# Editing a nanobody against a bacterial sulfur carrier

An arginine on a short helix marks the site where this nanobody meets its target, a bacterial molybdopterin synthase sulfur carrier subunit. It offers a binder a charged tip, a long stem to lean against and an accessible backbone. Every structure and effect described here is computed, and none has been confirmed by experiment.

Target sequence: MTVTVRVPAALRALAGGRSELAAPAGRLRDVLDAVGRESPALLERVVDAGALRRHVNVFVNDEDVRFRELLDTPVRDGDRVTIVPAIGGGW

Starting nanobody: QVQLVESGGGVVQAGGSLRLSCAASGSTSSIERMAWYRQAPGNVRRLVAAINTGSGSTNYEDSVRGRFTISRDNAENTVSLQMNSLKPEDTAIYYCNVLLLDRVRNTYYNSWGQGTQVTVSS

Folding the sequences together gives this model.
């Protein structure tokens, strides 16, 4: 049971230089919380007080979660979560 | 805070049409996107259509593309969903949704309507 979290080059220093992290399936908030237990600075760049920050975009299998349930978006085994720095506040 | 008021649901025969409407009030300048979602019995709520309030770009679920049209009126902060060529598979509760930007925290949050039933009989 594995979710792959892809970390953009600009943020890899916050993940110990890793480009991919593993997490268990669940809601996106649970996936990001699991990542944040190993890389808390990375979590802080994505989430503030349980809400998705404007200056990063998060995708589940190429779907922007702003068009889904934000941090309540379901993430299943084998899914890919991609974190992307947002230019100009998103799309 | 944004309040959403939905209207236009009902019962229609297959092949028919309905127009859903959703009026947003309150702190509407923070709305970044307006959308319709639907939830059929026993299923998760899924996006049907969305419209970006800045660019006007639209996005549709594949199964409704070409049959449904989302549109909005900026002056009244109203989003509508024109649903044509309705099928029994379109039967669901339809929810209005807005994506909001909290400009103090620079974070996103959602606001949801209470839903309106659409039933398509065969």
């Amino acid at each position: 049971m594995t979710v792959t979290v892809r970390v953009p080059a600009a943020l890899r220093a916050l993940a110990g230089g890793r480009s991919e992290l593993a997490a268990p399936a669940g809601r996106l908030r649970d996936v990001l919380d699991a990542v944040g237990r190993e890389s808390p600075a990375l979590l802080e760049r994505v989430v503030d007080a349980g809400a998705l920050r404007r200056h990063v975009n998060v995708f589940v299998n190429d779907e922007d979660v702003r068009f889904r349930e934000l941090l309540d978006t379901p993430v299943r085994d084998g899914d890919r979560v991609t974190i992307v720095p947002a230019i100009g506040g998103g799309w | 805070q944004v309040q959403l008021v939905e209207s236009g649901g009902g019962v229609v025969q297959a092949g028919g049409s309905l127009r859903l409407s959703c009026a947003a009030s309150g702190s509407t300048s923070s709305i970044e996107r307006m959308a319709w979602y639907r939830q059929a019995p026993g299923n998760v709520r899924r996006l049907v259509a969305a419209i970006n309030t800045g660019s006007g770009s639209t996005n549709y679920e594949d199964s409704v593309r070409g049959r449904f049209t989302i549109s909005r009126d900026n002056a009244e902060n109203t989003v509508s969903l024109q649903m044509n060529s309705l099928k029994p598979e379109d039967t669901a509760i339809y929810y209005c949704n807005v994506l909001l930007l909290d400009r103090v925290r620079n974070t996103y949050y959602n606001s949801w309507g209470q839903g309106t039933q659409v039933t398509v009989s065969s």

Residues are numbered sequentially along each chain, with no antibody numbering scheme. The arginine is target Arg66, and its neighbours Phe67, Arg68, Glu69 and Leu70 face the binder's framework and loops. The binder's third variable loop, CDR3, runs along target residues Ala51 to His55, pairing backbone to backbone with Leu52 and Arg54. Each mutant is made from and compared with the parent, the best design so far.

Mutant 1. If Asn106Gln and Thr107Glu are applied to the binder, predicted binding drops sharply. In the parent's CDR3, Asn106 makes a backbone hydrogen bond with target Arg54, while Thr107 rests against target Ala51, Leu52 and Arg53. The mutant has no reliable placement on the target. Longer side chains may fit this closely paired stretch poorly, but neither edit can be blamed alone.

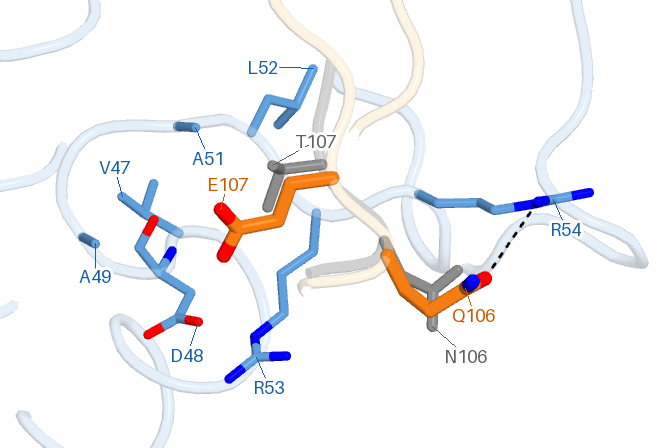
Asn106Gln and Thr107Glu near target Asp48, Ala51, Leu52, Arg53 and Arg54, with old side chains in gray, new ones in orange and target residues in blue. Here and below, any dashes link polar atoms that lie close in one sampled model; the discussion ignores those that don't recur across predictions.

Mutant 2. The predicted effect of Asn106Asp on binding is positive. Aspartate keeps the backbone hydrogen bond and the packing with target Arg54, gives up contact with target His55, and adds a salt bridge to Arg54. It is nearly the same shape as asparagine, so it probably supplies a complementary charge without disturbing the backbone pairing. This mutant becomes the parent.

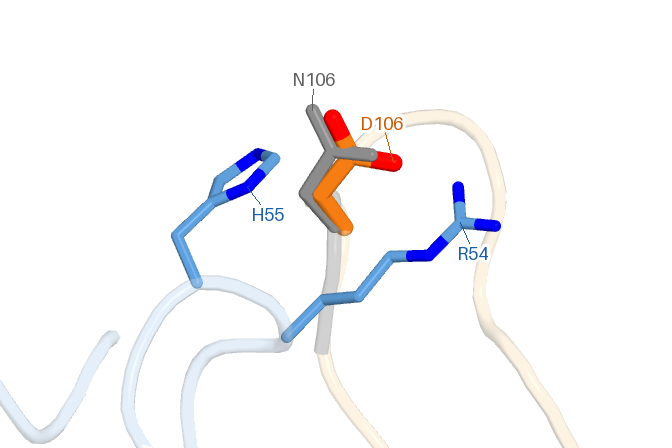
Asn106Asp beside target Arg54 and His55.

Mutant 3. From what the model says, Ala50Val likely diminishes binding. The parent's alanine, in CDR2, only grazes target Trp91, whereas valine reaches target Phe67. Meanwhile, binder Arg46 loses its salt bridge to target Glu63, and binder Arg45 stops packing against target Glu69. The extra bulk may shift the framework enough to cost more than the new contact provides.

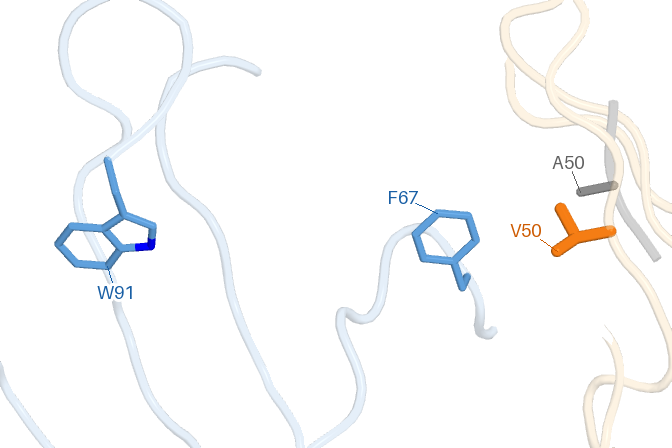
Ala50Val with target Phe67 and Trp91.

Mutant 4. Per the model, binding after Ile51Phe and Tyr109His moves upward relative to the parent. Binder position 51, in CDR2, hardly touches target Trp91 before or after. In CDR3, His109 skims target Ala51 and Leu70, where tyrosine skimmed only Leu70. These marginal contacts do not explain the gain, and the credit cannot be divided. Both edits are carried forward.

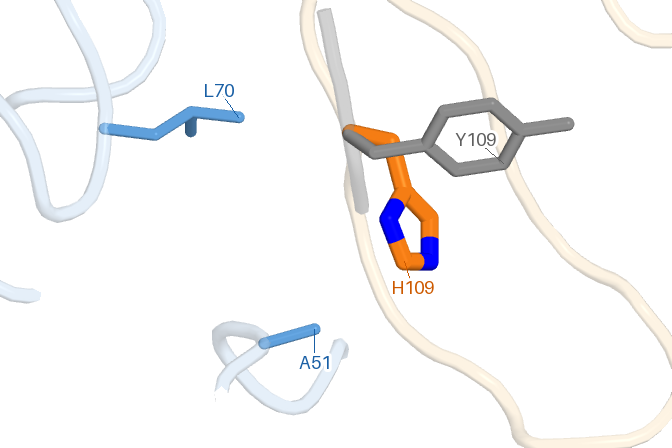
Tyr109His with target Ala51 and Leu70.

Mutant 5. Bearing Tyr108Glu, the binder is predicted to bind much less strongly. The CDR3 tyrosine lies against target Arg54, Arg66 and Leu70 and hydrogen bonds to Arg66. Glutamate keeps the backbone bond to target Leu52 and forms a salt bridge with Arg66, but loses Leu70. The salt bridge apparently cannot make up for removing the ring and drawing a charge away from water.

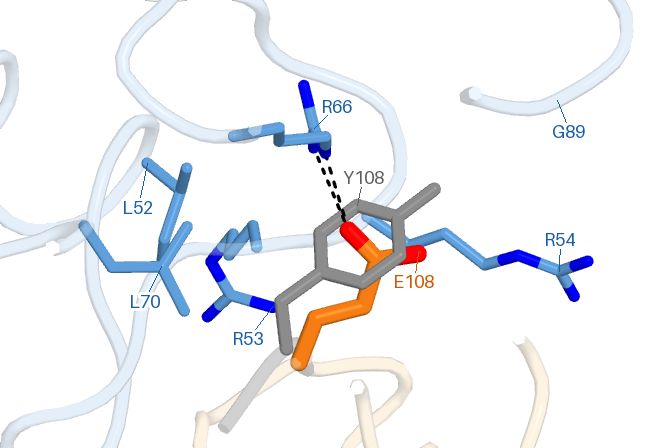
Tyr108Glu among target Leu52, Arg54, Arg66 and Leu70.

Mutant 6. If Asn52Leu and Tyr108Met are applied, binding is expected to fall steeply. Methionine preserves the tyrosine's packing partners but lacks its hydrogen bond to target Arg66. In CDR2, Asn52 rests on target Trp91, and its leucine replacement finds no lasting contact. Either loss could matter, and this pair of edits does not separate them.

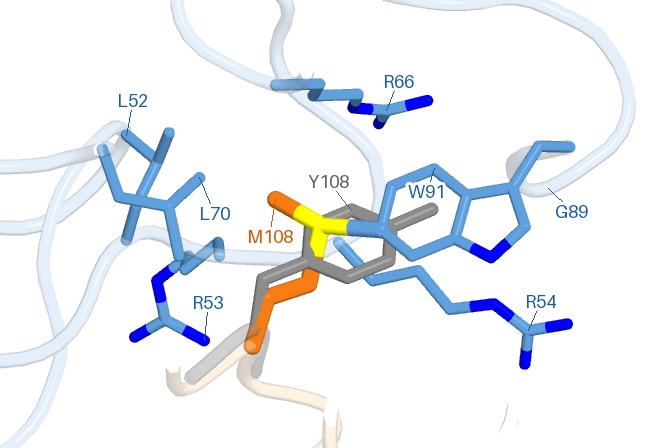
Tyr108Met among target Leu52, Arg54, Arg66, Leu70 and Trp91.

Mutant 7. The modelled effect of Leu99Ile on binding is negative. Both side chains touch target Leu70 from CDR3, so the differences lie nearby. Binder Arg33 loses its hold on the target's Arg66 backbone and Trp91, while binder Tyr37 trades packing on target Phe67 for contacts with Glu69. Isoleucine branches closer to the backbone, which may be enough to displace its neighbours.

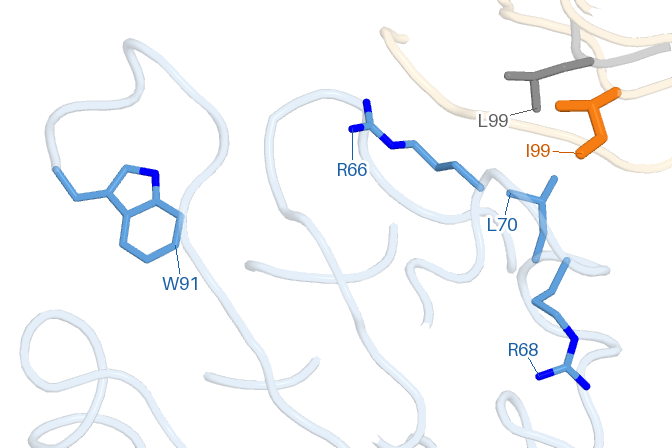
Leu99Ile with target Arg66, Arg68, Leu70 and Trp91.

Mutant 8. The model suggests that Leu99Asp greatly diminishes binding. The parent's leucine makes a hydrophobic contact with target Leu70, and with aspartate there, no dependable complex emerges. A short, charged side chain is probably costly to bury against a leucine. Taken with the isoleucine result, this suggests that both shape and hydrophobicity count here.

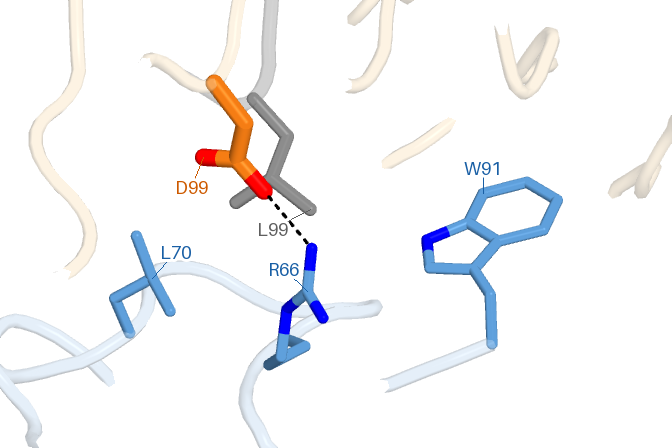
Leu99Asp with target Arg66, Leu70 and Trp91.

Mutant 9. Per the model, binding after Asn110Glu moves far below the parent's. This CDR3 position still touches target Leu70, but binder Trp112 loses its contact with target Glu69. A plausible cause is repulsion between the new glutamate and Glu69, a very different setting from the arginine that greets binder Asp106.

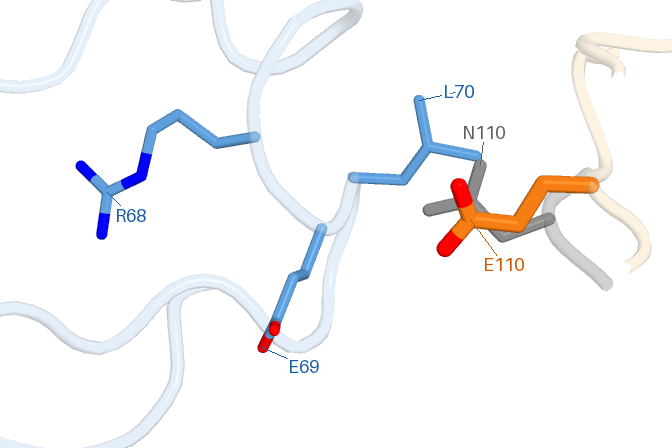
Asn110Glu beside target Arg68, Glu69 and Leu70.

Mutant 10. With His109Met, the binder is predicted to hold the target less strongly. Histidine brushes target Ala51 and Leu70, and methionine brushes only Leu70. Binder Leu47 and Thr107 even regain contacts with target Phe67 and Arg53, respectively. The contacts offer no clear reason for the decline, and His109 stays.

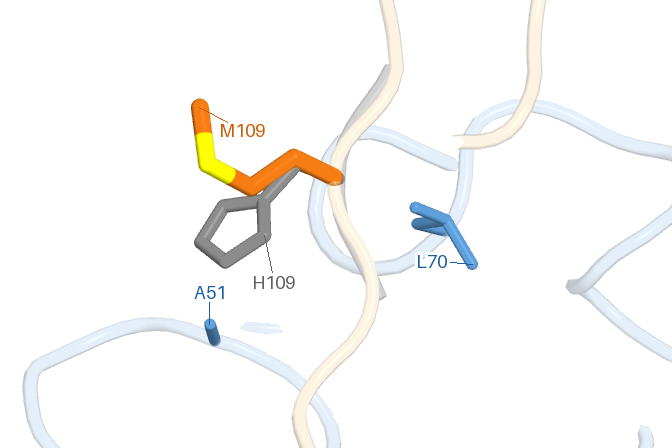
His109Met with target Ala51 and Leu70.

Mutant 11. If Arg33Phe is applied, computed binding goes down a long way. The arginine, in CDR1, hydrogen bonds to the backbone of target Arg66 and leans on target Trp91. Phenylalanine keeps Trp91 and adds target Phe67, but its ring cannot donate that hydrogen bond. Extra aromatic packing seems a poor substitute for this polar anchor.

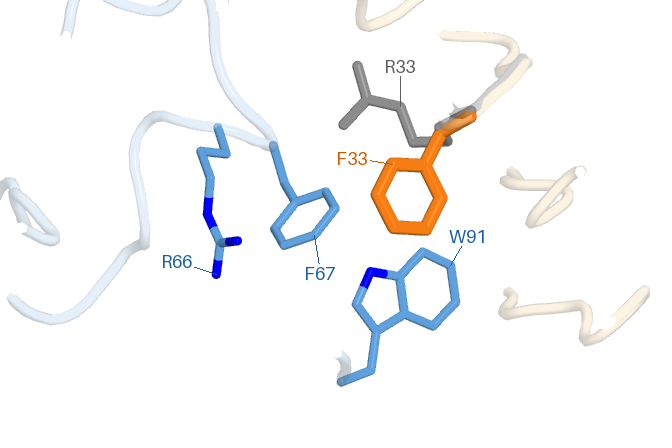
Arg33Phe with target Arg66, Phe67 and Trp91.

Mutant 12. The predicted effect of Phe51Ala with Tyr108Thr on binding is strongly negative, and the mutant settles into no convincing position. Threonine is probably too short to span target Arg54, Arg66 and Leu70 as tyrosine does. Binder Phe51 has little contact with the target, but shrinking it could alter the support for CDR2, so both edits remain suspects.

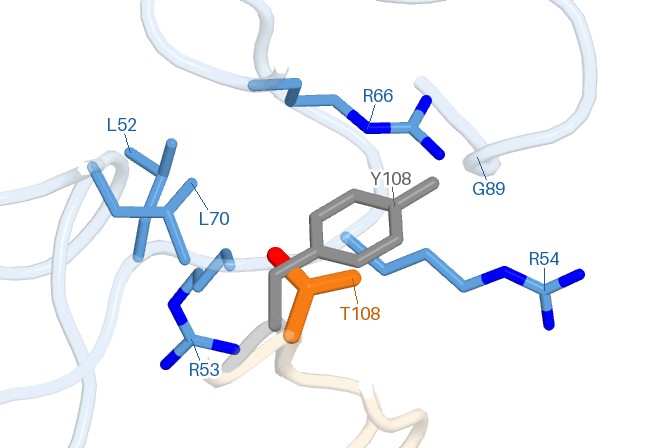
Tyr108Thr among target Leu52, Arg54, Arg66 and Leu70.

Mutant 13. From what the model says, Leu101Tyr and Thr107Gln together likely weaken binding severely. In the parent's CDR3, Leu101 sits against target Arg54, and Thr107 against target Ala51 and Leu52. The mutant's placement is too uncertain to show new contacts. Both replacements are larger and may crowd the target loop.

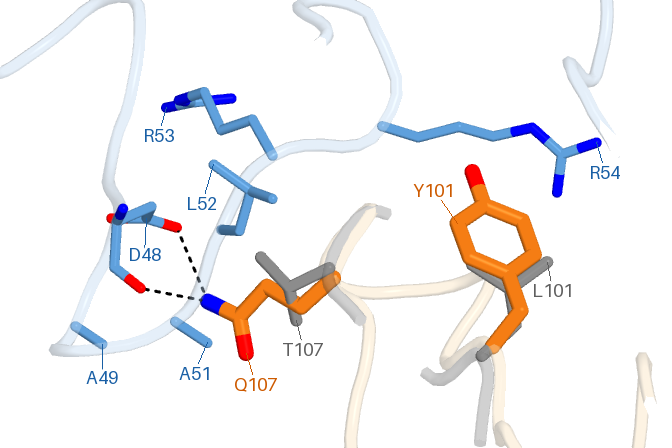
Leu101Tyr and Thr107Gln near target Ala51, Leu52, Arg53 and Arg54.

Mutant 14. After Tyr108Gln and His109Met, modelled binding moves downward from the parent. Glutamine keeps the backbone bond to target Leu52 and a hydrogen bond to Arg66, while Met109 settles against target Ala51. Binder positions 108 and 99 both lose target Leu70. The drop is milder than in the other Tyr108 mutants, hinting that a neutral hydrogen bond to Arg66 is useful. His109Met is unfavorable alone, however, so glutamine's own cost is unclear.

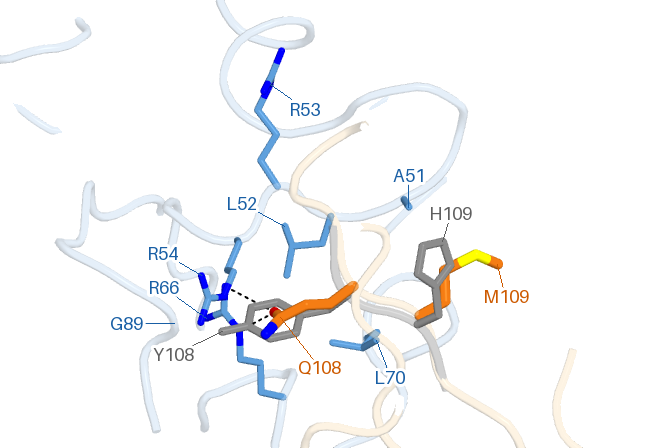
Tyr108Gln and His109Met with target Ala51, Leu52, Arg54, Arg66 and Leu70.

Mutant 15. Bearing Leu101Tyr alone, the binder is expected to bind far less strongly. Tyrosine still lies against target Arg54, but binder Asp106 loses both its packing and its salt bridge with that arginine, which now pairs with binder Glu32. The larger ring may steer Arg54 away from a better partner. This edit is damaging even without Thr107Gln.

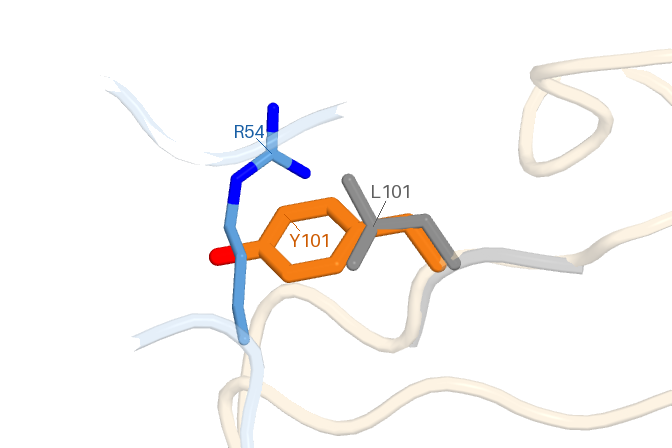
Leu101Tyr beside target Arg54.

Mutant 16. If Arg33Phe and Asn59Trp are applied together, predicted binding falls sharply. Phe33 again meets target Phe67 and Trp91 without bonding to the Arg66 backbone. In CDR2, Asn59 only skirts target Phe67, while tryptophan rests on Trp91. The added ring does not rescue Arg33Phe, and its effect alone is unknown.

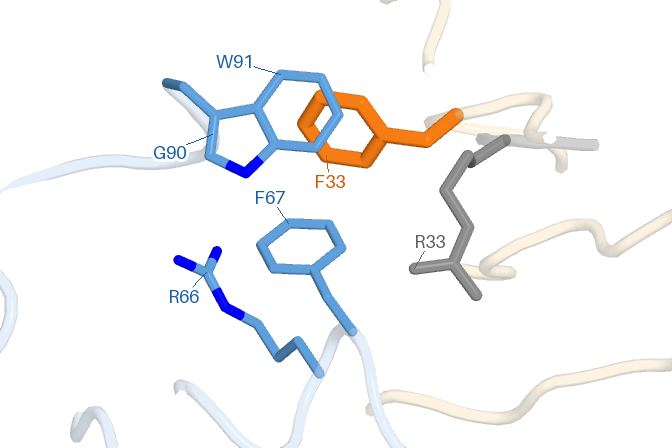
Arg33Phe with target Arg66, Phe67, Gly90 and Trp91.

Mutant 17. The computed effect of Asn110Met on binding is positive. Asparagine touches only target Leu70, whereas methionine extends across Arg66, Glu69 and Leu70. Binder Leu47 also regains target Phe67. A flexible, uncharged chain can plausibly cover the leucine and the stems of its charged neighbours without the repulsion suspected for glutamate. The edit is kept.

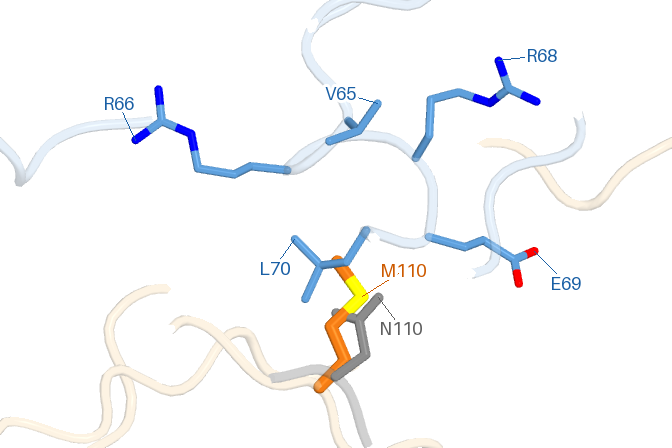
Asn110Met with target Arg66, Glu69 and Leu70.

The best design overall carries Ile51Phe, Asn106Asp, Tyr109His and Asn110Met. It has a confidently modelled interface and is predicted to bind far better than the starting nanobody.

Final nanobody: QVQLVESGGGVVQAGGSLRLSCAASGSTSSIERMAWYRQAPGNVRRLVAAFNTGSGSTNYEDSVRGRFTISRDNAENTVSLQMNSLKPEDTAIYYCNVLLLDRVRDTYHMSWGQGTQVTVSS

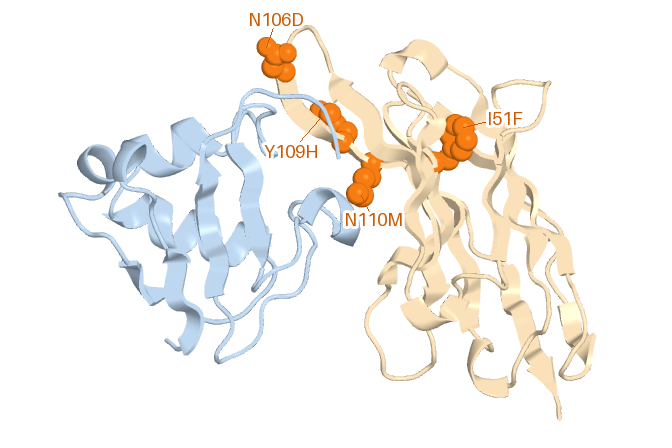
The final complex, with the target in pale blue, the binder in pale orange and the side chains that differ from the start as orange spheres.

Along the target's Leu52 to Arg54 loop, the predictions favor a CDR3 that pairs backbone to backbone through positions 106 and 108. Target Arg54 is best served by a short acidic residue at binder 106, with leucine beside it at 101. Tyrosine is the preferred residue among those tried at 108, where it combines broad packing with a neutral hydrogen bond to target Arg66.

Around the target helix, the predictions favor binder Arg33 bonding to the Arg66 backbone, and uncharged, hydrophobic side chains against target Leu70: leucine at 99 and methionine at 110. A small alanine at 50 goes with keeping the framework's contacts to target Glu63 and Glu69. Binder Phe51 and His109 are favored as a pair, for reasons the contacts do not reveal.

The predictions argue against acidic residues at binder positions 99, 108 and 110, extra bulk at 50 and 101, and trading Arg33's hydrogen bond for aromatic packing. On this target, they tend to reward a new contact when the existing anchors around it stay in place.